The target is an ABM domain-containing protein from the Bacteroidota/Chlorobiota group.

Target sequence: MRKFLFEITYSINPKMRDEYLGVINQMKEIINAREGIQYSVFESDKSKNNFTEIFLCDSEEVYDKLEEEEHERLNPLNERIVMEFAIQKKTFYTTKHEV

Starting minibinder sequence: QALLVARLSNPDYEVEIFKYKDNYIVSLSDPDGNTMLVFIDEENGESELRAVLRDNGIDEEDLEFEDVNPHVHRRGGFFALRRR

Computed backbone of the complex, before any changes:
């Protein structure tokens, strides 16, 4: 099986940084409790308050199971990220498979 | 669950519009598989869509409207963040 990489990038309102990081800590607790996935969030060196969420999964099926099984816990957190924190409610995402 | 309500494209871009609660989600994809999502209030949807296209250098006259099945849903607990 090929590893699956899902990335989400956005900038947040600087005034909401502490609240955002609190939500990210909740995301980490939920996602990293599952086997076959590593979830990390990185801040850009060049652009403060610009973050990339990284889901590194043993397979795309692992990601699909995360979404399906944790939807009720994760969806409200992801909604807050997009609706409350992300500037212009704008996000960028990509998916990649291991070669 | 986000419902696909419109698809517009040309050889360089694909634009999908989904309805989710009180918002539209504009998904703009390029040929390399990079996707931008922007959430737009339903109330101002058409004018905000034009602004998104303009800000990305897309002439809406170069896009062709495609028929869509209104029962097709974009999967995703993360507001359909998955690649199509």
């Amino acid at each position: 099986m090929r590893k699956f990489l899902f990335e989400i990038t956005y900038s947040i309102n600087p005034k909401m940084r502490d609240e955002y990081l609190g939500v990210i800590n909740q995301m980490k607790e939920i996602i990293n409790a599952r086997e076959g996935i590593q979830y990390s969030v990185f801040e850009s060196d060049k652009s403060k308050n610009n973050f990339t969420e990284i889901f590194l999964c043993d397979s795309e099926e692992v990601y699909d199971k995360l979404e399906e099984e944790e939807h009720e816990r994760l969806n409200p957190l992801n909604e807050r990220i997009v609706m409350e924190f992300a500037i212009q409610k704008k996000t960028f995402y990509t998916t990649k498979h291991e070669v | 669950q986000a419902l696909l309500v419109a698809r517009l494209s040309n050889p360089d871009y694909e634009v999908e519009i989904f309805k989710y609660k009180d918002n539209y989600i504009v998904s703009l994809s390029d040929p390399d598989g990079n996707t931008m999502l922007v959430f737009i209030d339903e109330e101002n949807g058409e004018s905000e869509l034009r602004a998104v296209l303009r800000d990305n250098g897309i002439d809406e006259e170069d896009l062709e409207f495609e028929d869509v099945n209104p029962h097709v849903h974009r999967r995703g607990g993360f507001f359909a963040l998955r690649r199509r």

Nothing here has been measured: every structure and every effect on binding is a computational prediction.

The first candidate combines K21R, M36L, R82V and R83K, and its predicted binding is reduced. Binder Arg21 keeps the salt bridge to target Glu79, and Leu36 covers target Lys90 and Phe92 as methionine did. The larger change is in the binder's C-terminal loop, where Val82 lies against target Phe6 and Tyr93 but gives up arginine's salt bridges to Glu60 and Asp64. Binder Lys83 takes over those acidic partners, so the contacts offer no simple account of the decline. The starting design remains the incumbent, the best design so far.

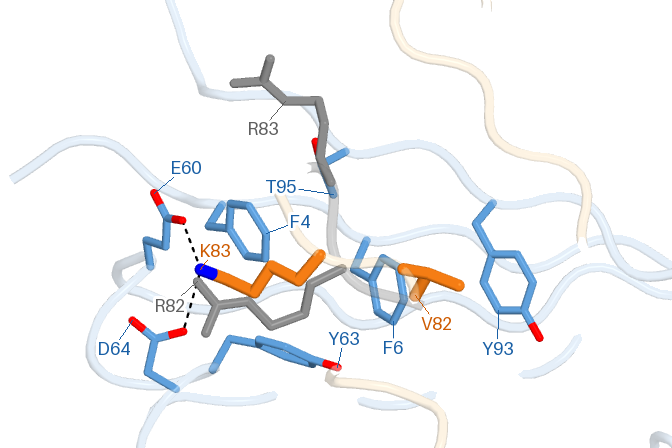
R82V and R83K near target Phe6, Glu60, Tyr63, Asp64 and Tyr93, with old side chains in gray, new ones in orange and target residues in blue. Here and below, any dashes link polar atoms that lie close in one sampled model; the text follows the consensus of the predictions, so the two can differ.

L37Y is strongly disfavored by the calculation. Leu37, in the binder's fourth strand, makes a backbone hydrogen bond with target Thr91 and rests its side chain on Tyr93. With tyrosine there, the binder cannot be placed reliably on the target. The ring may be too bulky to fit where the two strands pair.

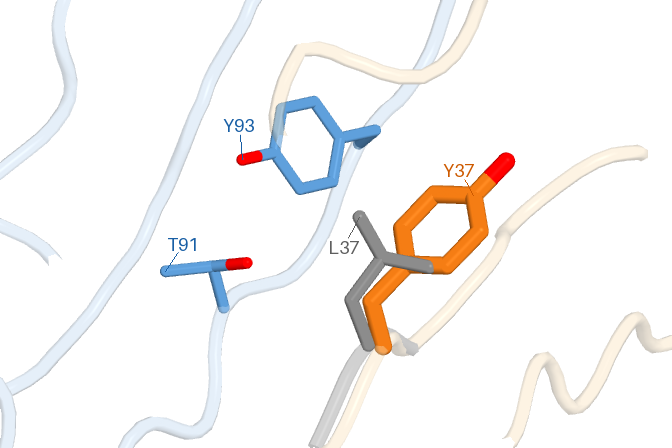
L37Y beside target Thr91 and Tyr93.

F39R is expected to reduce affinity sharply. Further along the same binder strand, Phe39 lies against target Val82, Met83 and Lys89 and pairs with the backbone of Lys89. The arginine variant yields no trustworthy model of the complex, plausibly because a charged, flexible side chain is a poor substitute for an aromatic ring on this largely nonpolar patch.

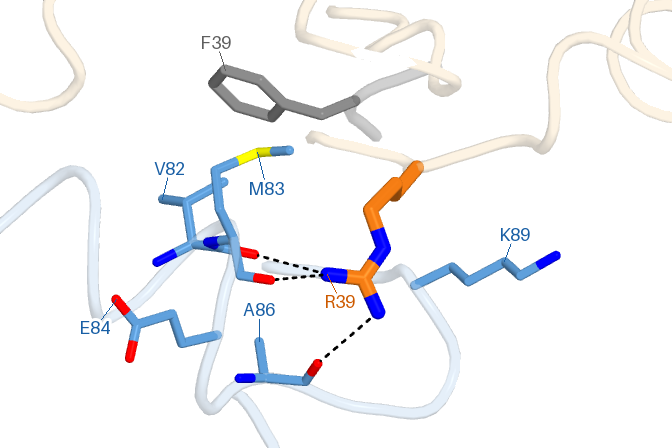
F39R with target Val82, Met83 and Lys89.

With K21H, D41E, F78M and L81E together, computed binding goes down. The longer acid at binder position 41 reaches target Lys89 to form a salt bridge, but His21 loses the one to Glu79. In the binder's loop, Met78 only grazes target Asn75, the contacts that both phenylalanines made with Asn78 disappear, and position 81 still has no lasting partner. The binder also shifts on the target, so the loss cannot be assigned to any single mutation.

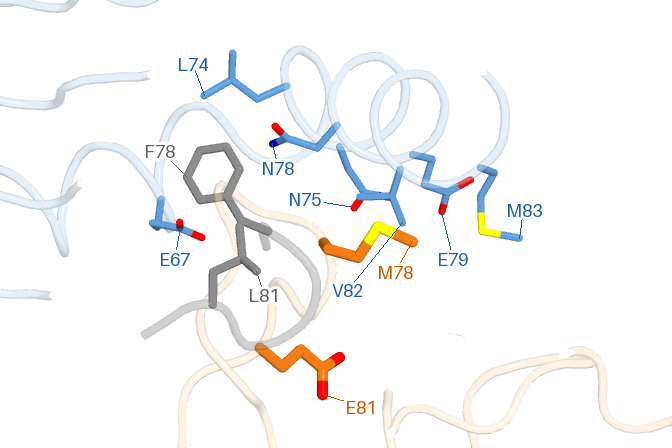
F78M and L81E near target Asn75, Asn78, Glu79 and Val82.

The next candidate carries F39P, and predicted binding is greatly reduced. No dependable bound arrangement emerges. Proline removes the ring that covered target Val82 and Met83, and it lacks the amide hydrogen that a strand uses for pairing, so it probably harms both side-chain and backbone recognition.

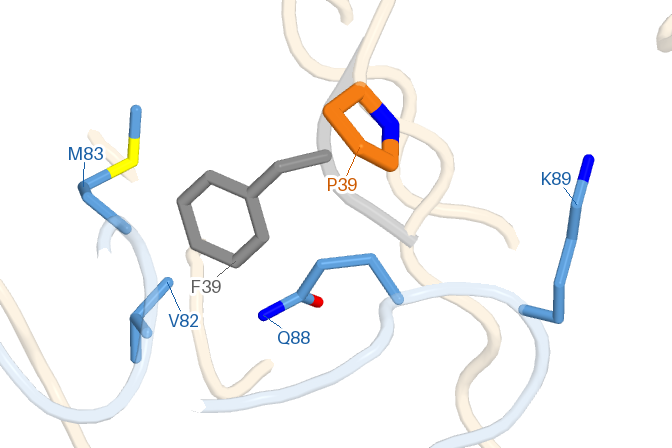
F39P next to target Val82, Met83, Gln88 and Lys89.

The combination of L3I, T35V, L37V and F79R is expected to enhance affinity. Binder Phe79 touched only target Asn78, whereas Arg79 hydrogen-bonds to it, forms a salt bridge with Glu53 and lays its aliphatic stem along Ile81 and Val82. In the binder strand, Val35 adds side-chain contact with target Tyr93, and Val37 preserves leucine's contacts; valine's preference for strands may help at both. Ile3 stays out of the interface, while binder Asn34 and Ala80 gain contacts with target Thr94 and Phe6, respectively. The arginine is an attractive explanation, but its contribution is not isolated. This candidate becomes the incumbent, with all four mutations.

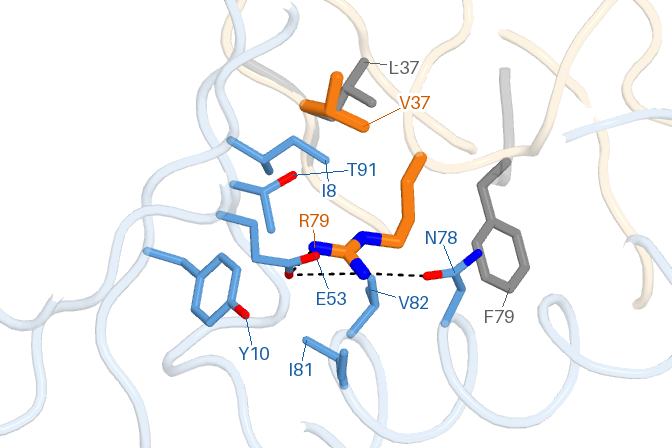
F79R and L37V with target Glu53, Asn78, Ile81, Val82 and Thr91.

F78V is favored by the calculation and is carried forward. In the incumbent, binder Phe78 leans on target Asn78, Glu79 and Val82, while the smaller valine merely brushes this helix. Other binder residues gain: Tyr20 hydrogen-bonds to target Asn75 and lies against Glu79, and Arg79 reaches Ile8. Removing the ring may let these residues settle more closely, more than repaying the contact it provided.

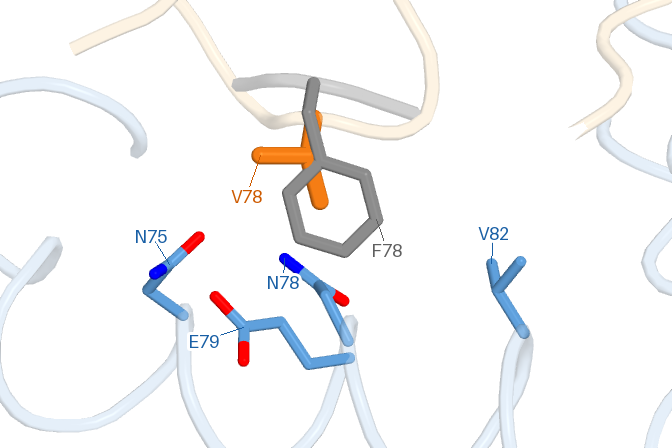
F78V alongside target Asn75, Asn78, Glu79 and Val82.

On adding R74Y, computed binding goes up, and the candidate becomes the incumbent. Neither arginine nor tyrosine at this binder loop position makes a persistent contact with the target. An effect on the loop's conformation is possible, but the contacts do not explain the gain.

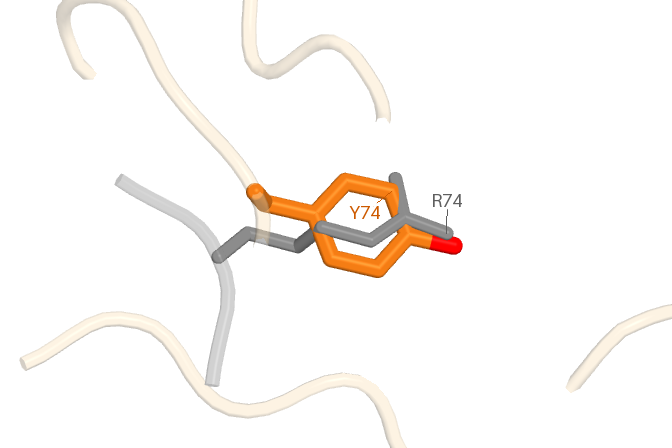
R74Y, with no target residue close enough to be drawn.

F39P, now made in this incumbent, is expected to reduce affinity severely. This time the complex can be modelled, and binder Pro39 still touches target Val82, Met83 and Lys89, but the backbone hydrogen bond to Lys89 is gone. Binder Arg75 also loses its salt bridge to target Glu60, and new contacts from binder Val78 and Arg79 do not compensate. Nonpolar contact alone appears insufficient at position 39, where strand pairing probably matters too.

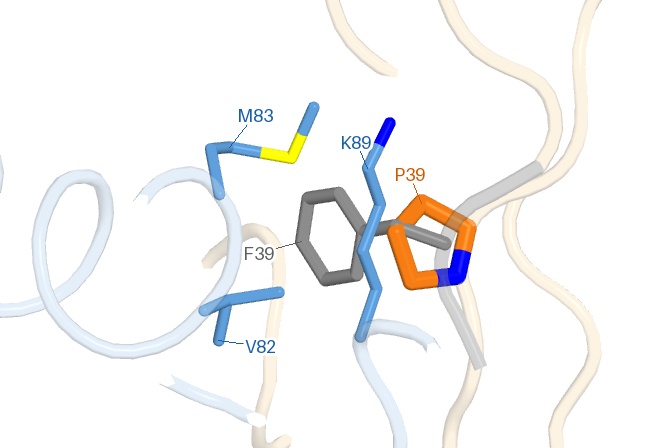
F39P against target Val82, Met83 and Lys89.

With A80M, predicted binding is essentially unchanged. Binder Ala80 sits against target Phe6 and Tyr93, and methionine extends this contact to Tyr63 and Thr95, while binder Arg82 loses touch with Tyr93. The aromatic patch seems to have room for a longer nonpolar side chain without rewarding it, and the incumbent keeps alanine.

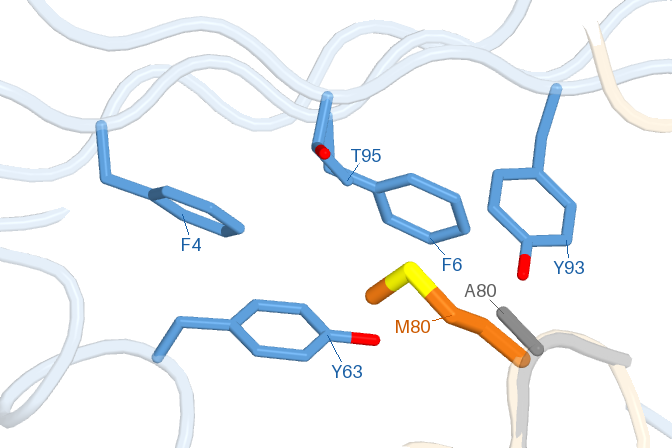
A80M among target Phe6, Tyr63, Tyr93 and Thr95.

R82P is heavily disfavored by the calculation. Binder Arg82 forms salt bridges with target Glu60 and Asp64 and lies along Tyr63 and Tyr93; proline retains only the Tyr93 contact. Binder Arg75 loses the same acidic partners, and Ala80 leaves target Phe6, although Val78 draws closer to the target. The cost probably reflects both the missing charge and a reshaped loop.

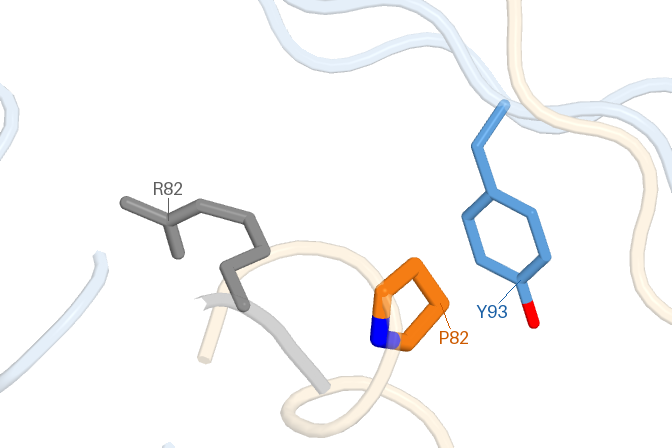
R82P near target Tyr93, with the old binder laid onto the new pose.

R83K on its own leaves computed binding about the same, and it is not retained. In this background, neither side chain at binder position 83 holds a contact with the target, and the positive charge is conserved. The salt bridges that Lys83 made in the first candidate do not recur, which suggests that they depended on the surrounding sequence, perhaps on the absence of Arg82.

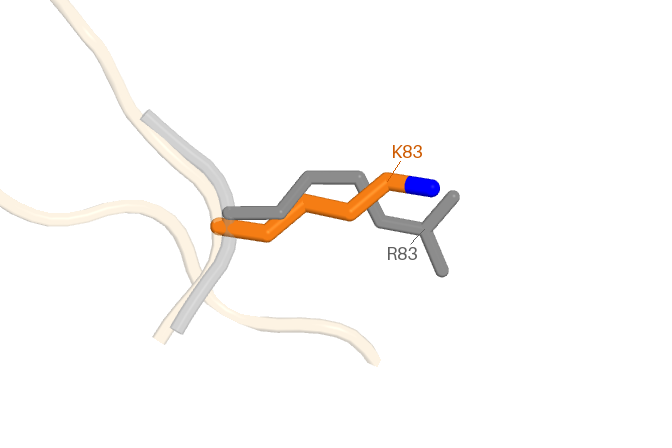
R83K, with no target residue within drawing range.

For L81P, predicted binding is reduced. Leucine and proline at this binder position both make only glancing contact with target Tyr93. However, the adjacent Arg82 loses its salt bridge to target Glu60 and its contact with Tyr93, while binder Val78 gains one with Asn78. Proline restricts the backbone, and here it probably acts by displacing a useful neighbor.

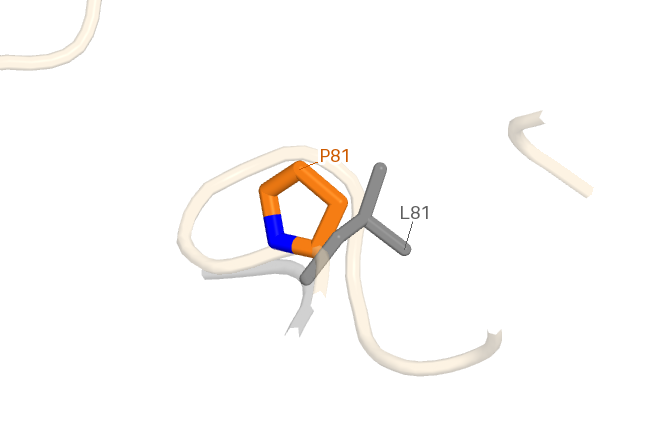
L81P, with no target residue near enough to be shown.

A candidate bearing Q1F, E14D, R79N and A80P is expected to reduce affinity markedly. Binder positions 1 and 14 remain clear of the target. Asn79 finds target Phe6 and hydrogen-bonds to Tyr63 and Glu67, but abandons arginine's contacts with Ile8, Glu53, Asn78 and Val82. Binder Pro80 loses alanine's hold on the aromatic patch, and Arg75 parts from target Glu60 and Asp64. The new hydrogen bonds seem a poor exchange for these losses, though the mutations cannot be judged separately here.

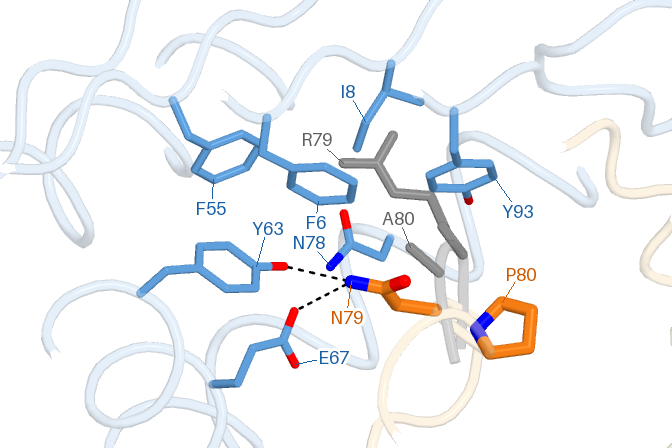
R79N and A80P with target Phe6, Ile8, Tyr63, Glu67, Asn78 and Tyr93.

When Q1R, V35I, V37T and R84Y are introduced together, computed binding goes down steeply. Binder Ile35 and Thr37 maintain the strand pairing and the contact with target Tyr93, and the threonine adds a hydrogen bond to Thr91. Binder Arg1 also reaches target His71. Against this, Tyr84 loses arginine's salt bridge to target Glu68, and binder Arg82 slips off Tyr93. The lost charge or the more polar side chain at position 37 could contribute, but neither is tested alone.

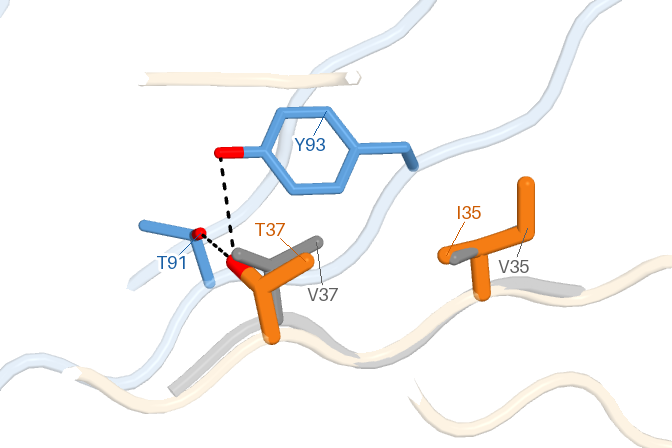
V37T and V35I beside target Thr91 and Tyr93.

A80P by itself is disfavored by the calculation. Proline loses alanine's contact with target Phe6 and scarcely meets Tyr93, and binder Arg82 lets go of Glu60, Asp64 and Tyr93. Added contacts from binder Arg75 and Val78 do not make up the difference. Since methionine is tolerated at position 80, the likely problem is backbone restriction rather than size. This mutation may account for part of the decline seen when it accompanied R79N.

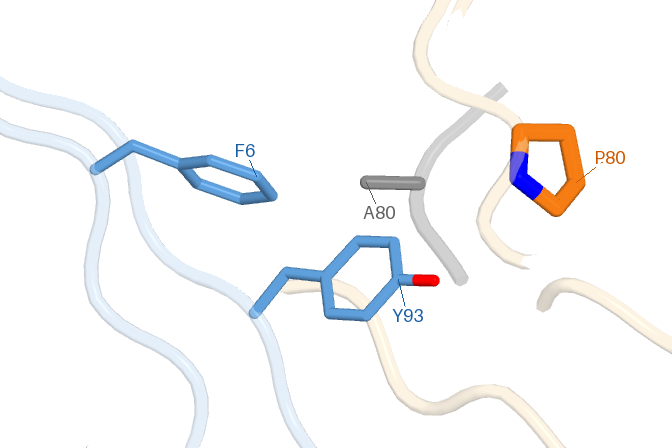
A80P next to target Phe6 and Tyr93.

The best design overall is the incumbent carrying L3I, T35V, L37V, R74Y, F78V and F79R. Its predicted binding is greatly improved over the starting design, and its interface is modelled with confidence.

Final sequence: QAILVARLSNPDYEVEIFKYKDNYIVSLSDPDGNVMVVFIDEENGESELRAVLRDNGIDEEDLEFEDVNPHVHYRGGVRALRRR

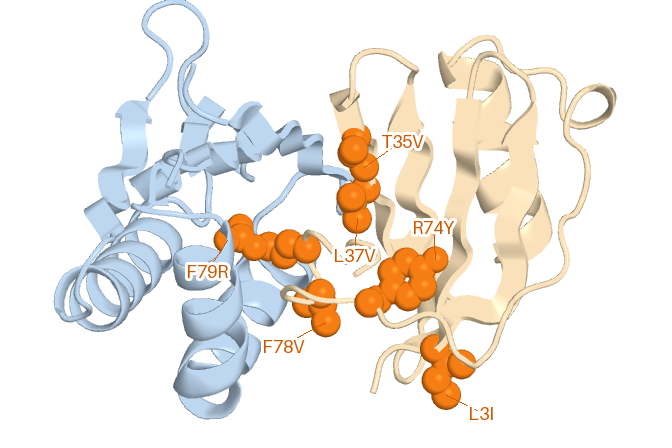
The whole final complex, with the target in pale blue, the binder in pale orange and side chains that differ from the start as orange spheres.

The predictions favor a binder that pairs a strand with the target's backbone at Lys89, Thr91 and Tyr93, using binder positions 39, 37 and 35. Phenylalanine suits position 39, over target Val82 and Met83, while arginine and proline are strongly disfavored there. Compact nonpolar side chains such as valine fit at 35 and 37, and tyrosine is to be avoided at 37. Binder Met36 and Val38 cover target Lys90, with Met36 also reaching Phe92, and binder Tyr20 and Lys21 supply polar partners for target Asn75 and Glu79.

In the binder's C-terminal loop, the predictions favor positive side chains facing the target's acids: Arg79 toward Glu53, Arg75 and Arg82 toward Glu60 and Asp64, and Arg84 toward Glu68. Valine is preferred to phenylalanine at binder position 78, alanine suffices at 80 against target Phe6 and Tyr93, and tyrosine is favored at 74 for reasons the contacts leave open. Proline is to be avoided at binder positions 80, 81 and 82, where it costs salt bridges to the target's acidic helix.